# Refining a nanobody against S-adenosylmethionine tRNA ribosyltransferase

The starting design is a nanobody that rests its three CDR loops and part of its framework on S-adenosylmethionine tRNA ribosyltransferase from Actinomycetes, possibly a single domain of it. Every structure here, and every verdict on whether a swap helps, harms or preserves binding, is computed rather than measured.

Target sequence: MTSALAAELRRIAGTGGAHAEEARIALHDGPVGQRLEAAIRALAGHRGPGSSTCPSDAARAVGGQDWRDLMDDARDVARRLASSGEVEITQRGKPVDPQADWRGPIRIRALDR

Starting nanobody: EVQLLESGGGEVQPGGSLRLSCAASGFTFSSSAMHWYRQAPGKQREWVSTIGSRGGTSYASSVKGRFTISRDNAKNTLYLQMSSLRAEDTAVYYCAKFNGDYPRSSKNNYWGQGTLVTVKP

Predicted complex (target, then binder):
């Protein structure tokens, strides 16, 4: 079963644009953390700073039917990217401390440029 | 060893402006994200702003539009331009550097000594 998020990543990979390599990394076999990181970067970057992604988008793109097992890893990756200043984490539309213990759903927004 | 030294704090009237600086050494500044935090008397330290190595910025809602984070990689210096200051901005301001590979561990988190900003009531 192909997830809609995997299909989005295949479209990004096919563009030949700035996020195509990250999309390819997310779609191919490899370490789960690297794939999740690439998925978040590709989805957040392609959707742009006016939109967002979330840990479950990356988990579904990488994990297929087993995506729920990847949720803790996806949240850890989001925190790492926020702490390195590549993304911002938001809850209820407001940016939150990248080091805080976020309770509940988060969104991930690209900070590039 | 990593060292972070804040300066530029002082006393200011409501509506006033201040510029904080953080001199950094002991690491590759241009490759690191940098952060500002603050701690008001009797409160927990709170996040203020982040700037990534490529210049992307993020701000807490309470300061967005009033504070501007910036960096000068040639001088290894982080800045916080504060304007439209309010009494609730009174706090000790800290610059910080985190280990991006281990965000849940404080072992490699580095903080300056802080600089006091007082906004008169």
């Amino acid at each position: 079963m192909t997830s809609a998020l995997a299909a989005e990543l295949r479209r990004i990979a096919g563009t030949g644009g700035a996020h195509a390599e990250e999309a390819r990394i997310a779609l191919h076999d490899g370490p789960v953390g690297q794939r999740l990181e690439a998925a978040i970067r590709a989805l957040a970057g392609h959707r742009g700073p006016g939109s967002s992604t979330c840990p479950s988008d990356a988990a579904r793109a990488v994990g297929g039917q087993d995506w729920r097992d990847l949720m803790d890893d996806a949240r850890d990756v989001a925190r790492r990217l926020a702490s390195s200043g590549e993304v911002e984490i938001t809850q209820r539309g407001k940016p939150v401390d990248p080091q805080a213990d976020w309770r509940g759903p988060i969104r991930i927004r690209a900070l590039d440029r | 060893e990593v060292q972070l030294l804040e300066s530029g704090g002082g006393e200011v009237q409501p509506g006033g402006s201040l510029r904080l600086s953080c001199a950094a050494s002991g690491f590759t500044f241009s490759s690191s994200a940098m952060h500002w935090y603050r701690q008001a008397p009797g409160k927990q330290r709170e996040w203020v702003s982040t700037i990534g190595s490529r210049g992307g910025t993020s701000y807490a809602s309470s300061v967005k539009g009033r504070f501007t984070i910036s960096r000068d990689n040639a001088k290894n210096t982080l800045y916080l331009q504060m304007s439209s200051l309010r009494a609730e901005d009174t706090a000790v301001y800290y610059c910080a550097k985190f280990n991006g590979d281990y965000p849940r561990s404080s072992k490699n988190n580095y903080w300056g000594q802080g600089t006091l900003v007082t906004v008169k009531p």

Numbering is sequential along each chain and follows no antibody scheme. The nanobody's Ala33 and His35, in CDR1, sit on the target's helical Ser84 and Ser83, respectively. Framework Trp47 lies along the target loop from Pro95 to Pro98, where the nanobody's Tyr37 hydrogen-bonds to Asp97. Ser58 in CDR2 hydrogen-bonds to target Glu88 and rests against target Leu111. In CDR3, Phe98 meets target Gln99, Pro103 leans on target Arg79 and Arg80, and Arg104 forms a salt bridge with target Asp76.

Each round is compared with the working design, the best variant so far.

## Round 1: p.Arg54Thr

With p.Arg54Thr in CDR2, the modelled interaction gets weaker. Arginine only grazes target Glu86, whereas threonine hydrogen-bonds to target Arg113, including through its own backbone. These added bonds do not explain the loss, and Arg54 stays.

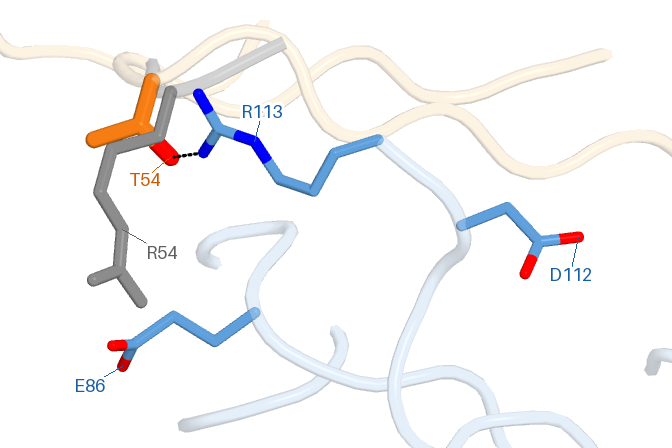
The p.Arg54Thr swap, with the old side chain in gray, the new one in orange, and target Glu86, Asp112 and Arg113 in blue. Throughout, dashed lines are the polar contacts of just the one model drawn; only those that persist from model to model count as bonds in the text.

## Round 2: p.Ala33Ser

The CDR1 variant p.Ala33Ser is predicted to bind far worse. Alanine's methyl group nestles against target Ser84, while the serine variant has no reliable placement on the target. A snug site may poorly accommodate an extra hydroxyl that needs a bonding partner. Ala33 is retained.

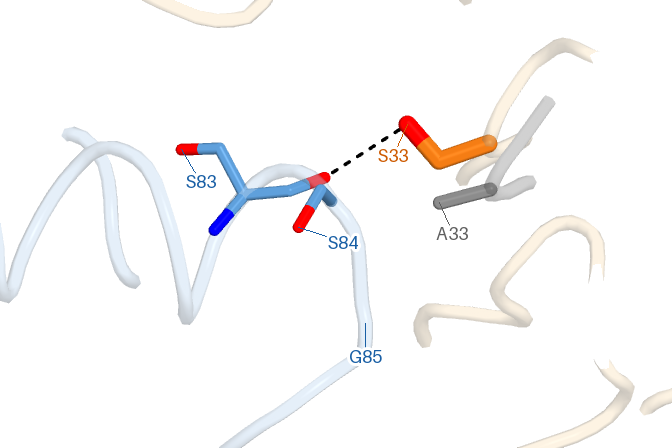
The p.Ala33Ser swap beside target Ser83, Ser84 and Gly85.

## Round 3: p.Asp101Glu

In CDR3, p.Asp101Glu leaves predicted binding about the same. Both acids merely brush target Arg80, so the extra length appears to offer little. Nanobody Arg104 gains packing against target Arg79, at the price of bringing two positive charges together. The working design keeps Asp101.

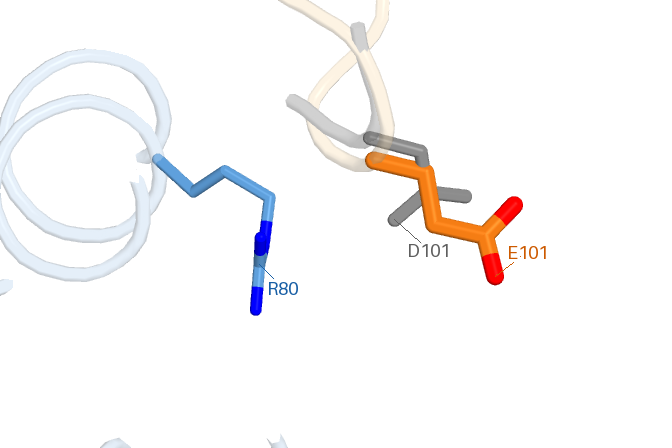
The p.Asp101Glu swap near target Arg80.

## Round 4: p.Asp101Trp

At the same position, p.Asp101Trp makes the modelled interaction much weaker. Aspartate hardly engages target Arg80, yet with tryptophan no dependable complex emerges. Since glutamate is tolerated, the large ring or the missing negative charge may unsettle CDR3. The swap is dropped.

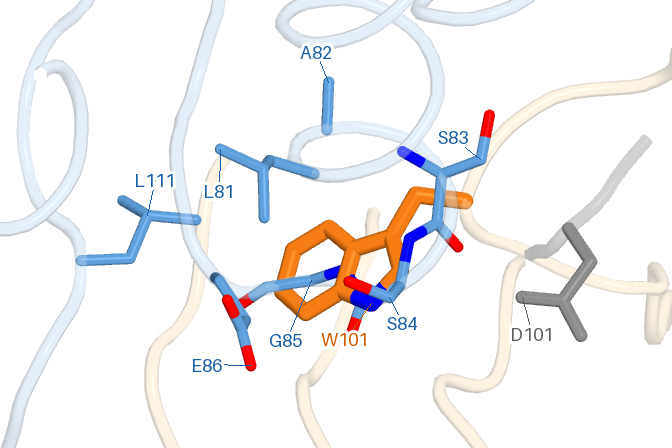
The p.Asp101Trp variant laid onto the earlier design's pose, with target Leu81 through Glu86 and Leu111.

## Round 5: p.Gly100Ser

Carrying p.Gly100Ser in CDR3, the nanobody is predicted to bind better. Serine, like glycine, only skims target Arg80, but nanobody Asn109 gains a hydrogen bond to target Gln99. Replacing flexible glycine may steady the loop and help indirectly. Ser100 enters the working design.

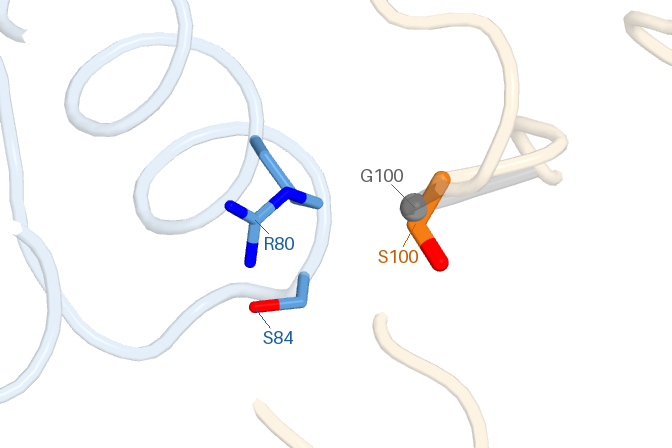
The p.Gly100Ser swap with target Arg80 and Ser84.

## Round 6: p.Thr57Met

After p.Thr57Met in CDR2, the modelled interaction gets stronger. Threonine has faint contact with target Leu111 and Asp112, and methionine with Leu111 alone. Next door, nanobody Ser58 recovers its packing against Leu111, a contact that comes and goes. A flexible, nonpolar side chain may help the loop settle beside that leucine. Met57 is carried forward.

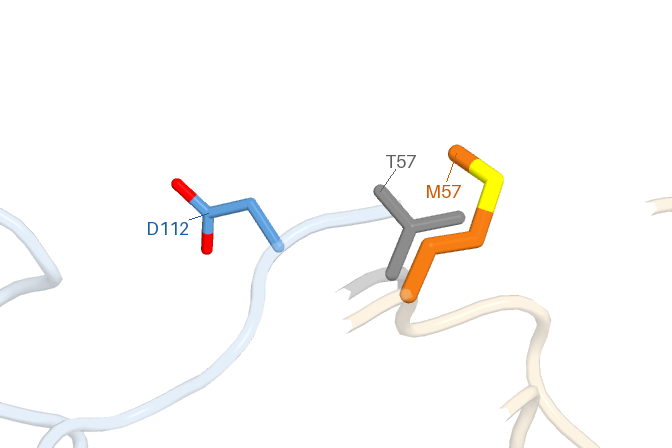
The p.Thr57Met swap near target Asp112.

## Round 7: p.Gly55Tyr

The CDR2 swap p.Gly55Tyr makes little difference to predicted binding. Glycine grazes target Asp112, and the much larger tyrosine adds only a glancing touch on target Arg113. Nanobody Pro103 gains packing with target Arg80 while nanobody Ser58 slips off target Leu111, perhaps an even trade. Gly55 remains.

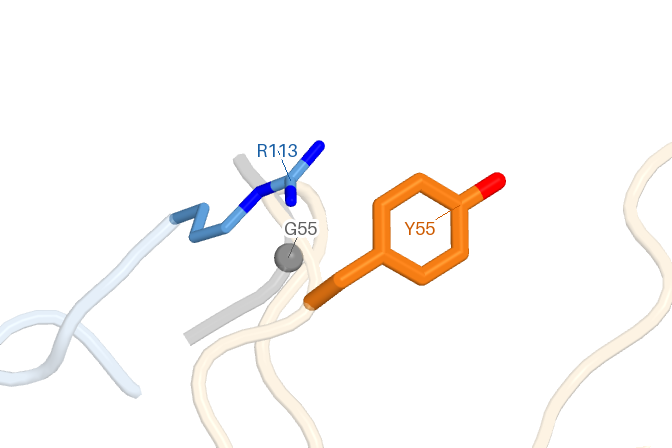
The p.Gly55Tyr swap beside target Arg113.

## Round 8: p.Tyr59Leu

With p.Tyr59Leu in CDR2, the modelled interaction holds steady. Either side chain only just reaches target Pro95, suggesting that the aromatic ring contributes little. Nanobody Pro103 again settles against target Arg80 without evident benefit. Tyr59 is kept.

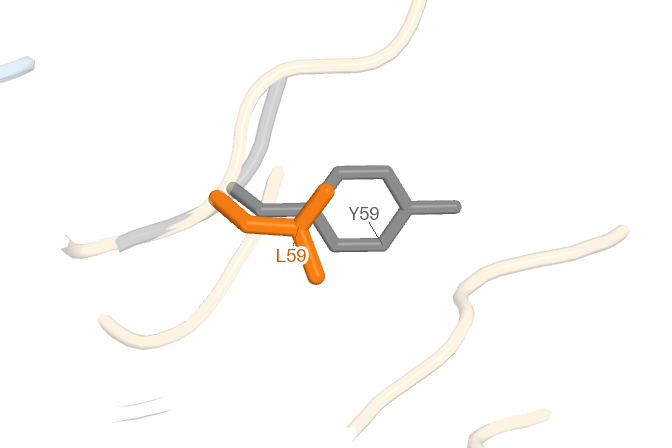
The p.Tyr59Leu swap, with no target residue close enough to be drawn.

## Round 9: p.Ser106Thr

The CDR3 variant p.Ser106Thr is predicted to bind about as well as the working design. Serine brushes target Gln99, and threonine has no consistent target contact. So marginal a touch seems dispensable, and the swap is not adopted.

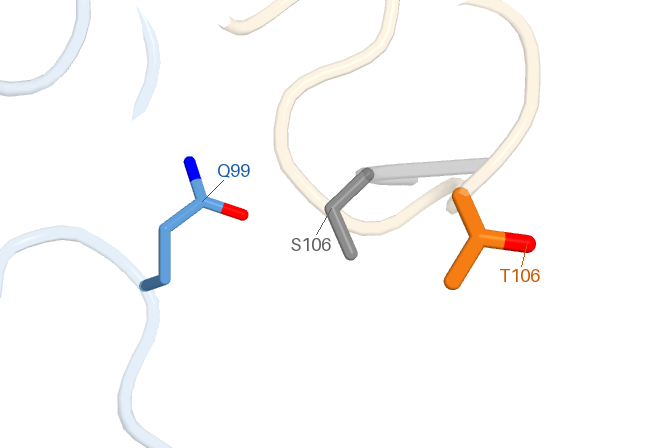
The p.Ser106Thr swap near target Gln99.

## Round 10: p.His35Lys

In CDR1, p.His35Lys weakens the modelled interaction. Histidine lies against target Ser83 and hydrogen-bonds to its backbone, whereas lysine bonds to target Gln99 instead. The nanobody's Trp47 and Ser58 also lose packing with target Pro98 and Leu111, respectively. New CDR3 contacts with target Arg79 and Arg80 apparently cannot replace the compact ring's hold on the helix. His35 stays.

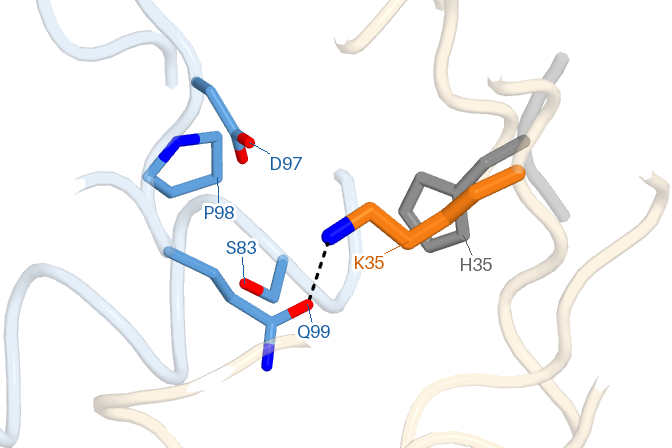
The p.His35Lys swap among target Ser83, Asp97, Pro98 and Gln99.

## Round 11: p.Gly52Gln and p.Gly56Asn

Combining p.Gly52Gln and p.Gly56Asn in CDR2 gives a variant predicted to bind much worse. Gly52 lightly touches target Ser84 and Gly85, and Gly56 skims target Gly85, Leu111 and Asp112. The variant cannot be placed with confidence. Added side chains may crowd this approach or disfavor backbone angles that glycine allows, though neither swap can be singled out. Both glycines remain.

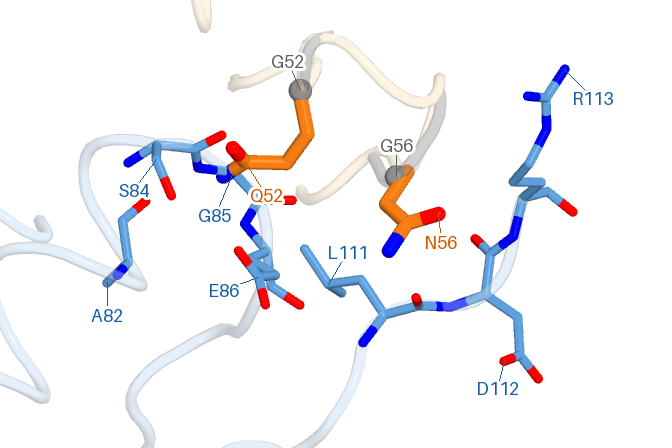
The p.Gly52Gln and p.Gly56Asn variant laid onto the earlier design's pose, with target residues including Ser84, Gly85, Leu111 and Asp112.

## Round 12: p.Ser58Asn and p.Tyr102Arg

When p.Ser58Asn in CDR2 accompanies p.Tyr102Arg in CDR3, the modelled interaction gets far weaker. Ser58 has its bond to target Glu88 and packing with target Leu111, while Tyr102 has no stable target contact at this stage. The variant yields no trustworthy arrangement. Asparagine might spoil the fit, or arginine might be repelled by the target's helical arginines, but the effects cannot be separated. Neither swap is kept.

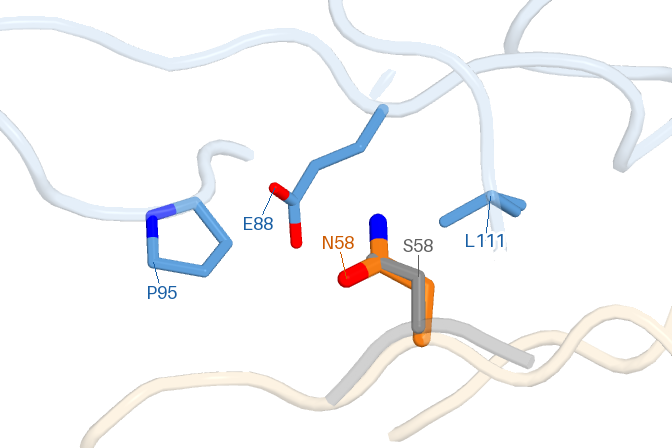
The p.Ser58Asn swap with target Glu88, Pro95 and Leu111.

## Round 13: p.Phe98Leu and p.Ser100Thr

With p.Phe98Leu and p.Ser100Thr together in CDR3, the nanobody is predicted to bind better. Leucine preserves the packing that phenylalanine now makes with target Ser83 and Gln99. Where serine only grazes target Arg80, threonine sits against target Ser83 and Ser84. Its extra methyl may fill space beside the smaller leucine, although the gain belongs to the pair. Nanobody Arg104 also nears the like-charged target Arg79. Both swaps join the working design.

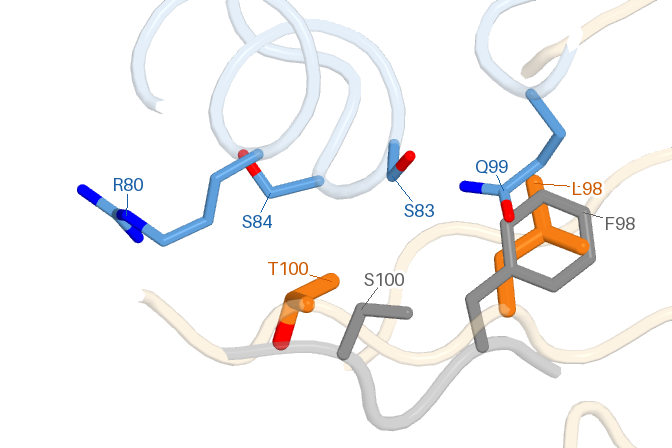
The p.Phe98Leu and p.Ser100Thr swaps with target Arg80, Ser83, Ser84 and Gln99.

## Round 14: p.Ala33Asn and p.Ser58Val

Pairing p.Ala33Asn in CDR1 with p.Ser58Val in CDR2 makes the modelled interaction much weaker. Asparagine keeps contact with target Ser84 and bonds to the backbone of target Ser83, but nanobody His35 loses its own bond there, and the nanobody's Leu98 and Thr100 lose their packing with Ser83. Valine still meets target Glu88 and Leu111 but lacks the hydroxyl that bonds to Glu88.

New salt bridges, from nanobody Lys64 to target Glu88 and from nanobody Arg104 to the target's Asp101, do not compensate. Either swap could be responsible, and both are discarded.

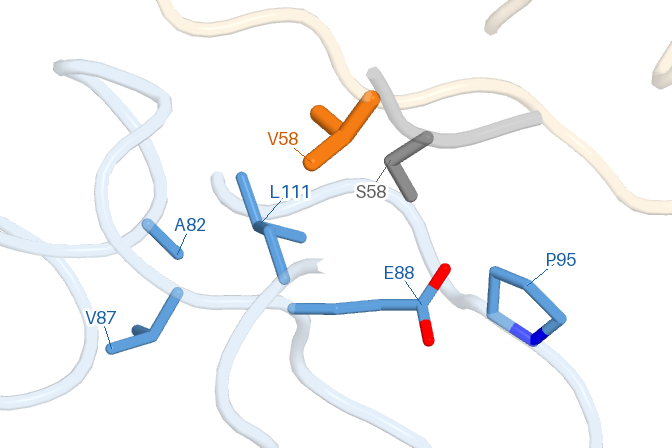
The p.Ser58Val swap among target Ala82, Val87, Glu88, Pro95 and Leu111.

## Round 15: p.Leu98Pro

The CDR3 variant p.Leu98Pro is predicted to bind worse. Proline scarcely reaches target Ser83 and Gln99, which leucine covers, and the nanobody's His35 and Thr100 lose packing against the helix. Its short, rigid ring probably reshapes this cluster, outweighing new contacts from nanobody Tyr37 and Ser106 to Gln99. Leu98 is retained.

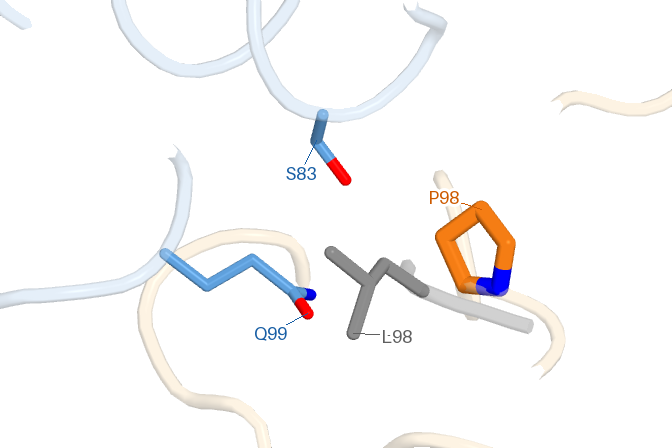
The p.Leu98Pro swap with target Ser83 and Gln99.

## Round 16: p.Arg54Lys

In CDR2, p.Arg54Lys leaves the modelled interaction essentially unchanged. Arginine now lies near the similarly charged target Arg113, to which lysine hydrogen-bonds through its backbone. Threonine also bonds there yet fares worse, so length or positive charge may matter more than that bond. Arg54 stays.

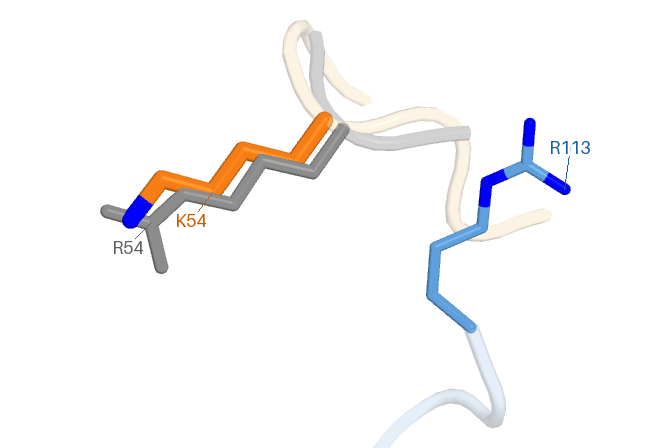
The p.Arg54Lys swap beside target Arg113.

## What this target wants from a binder

The best design carries p.Thr57Met, p.Phe98Leu and p.Gly100Thr, and is predicted to bind far better than the start, with a confidently modelled interface.

Final nanobody: EVQLLESGGGEVQPGGSLRLSCAASGFTFSSSAMHWYRQAPGKQREWVSTIGSRGGMSYASSVKGRFTISRDNAKNTLYLQMSSLRAEDTAVYYCAKLNTDYPRSSKNNYWGQGTLVTVKP

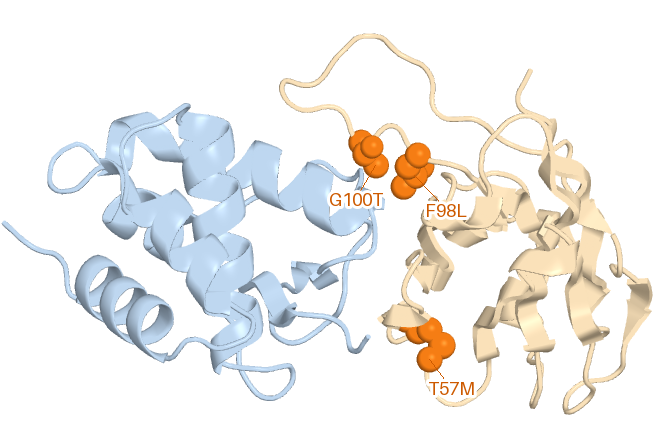
The whole final complex, with the target pale blue, the nanobody pale orange and the side chains that differ from the start as orange spheres.

The predictions favor a close fit around target Ser83 and Ser84: a small alanine at nanobody position 33, a backbone-bonding histidine at 35, and leucine with threonine at 98 and 100. In CDR2 they favor methionine at 57, a small hydroxyl at 58 facing target Glu88, and a long, positive side chain at 54.

The nanobody's aromatic Tyr37 and Trp47, never varied, hold the target loop around Asp97. In the final model, nanobody Gly56 bonds backbone to backbone with target Asp112, and nanobody Tyr102 lies against target Gly33, Asp73, Asp76, Val77 and Arg80, hydrogen-bonding to Asp73.

The predictions disfavor serine at nanobody position 33, lysine at 35, proline at 98, tryptophan at 101, and enlarging Gly52 and Gly56 together. Overall, they favor preserving the packing around the target helix over adding polar contacts at its expense.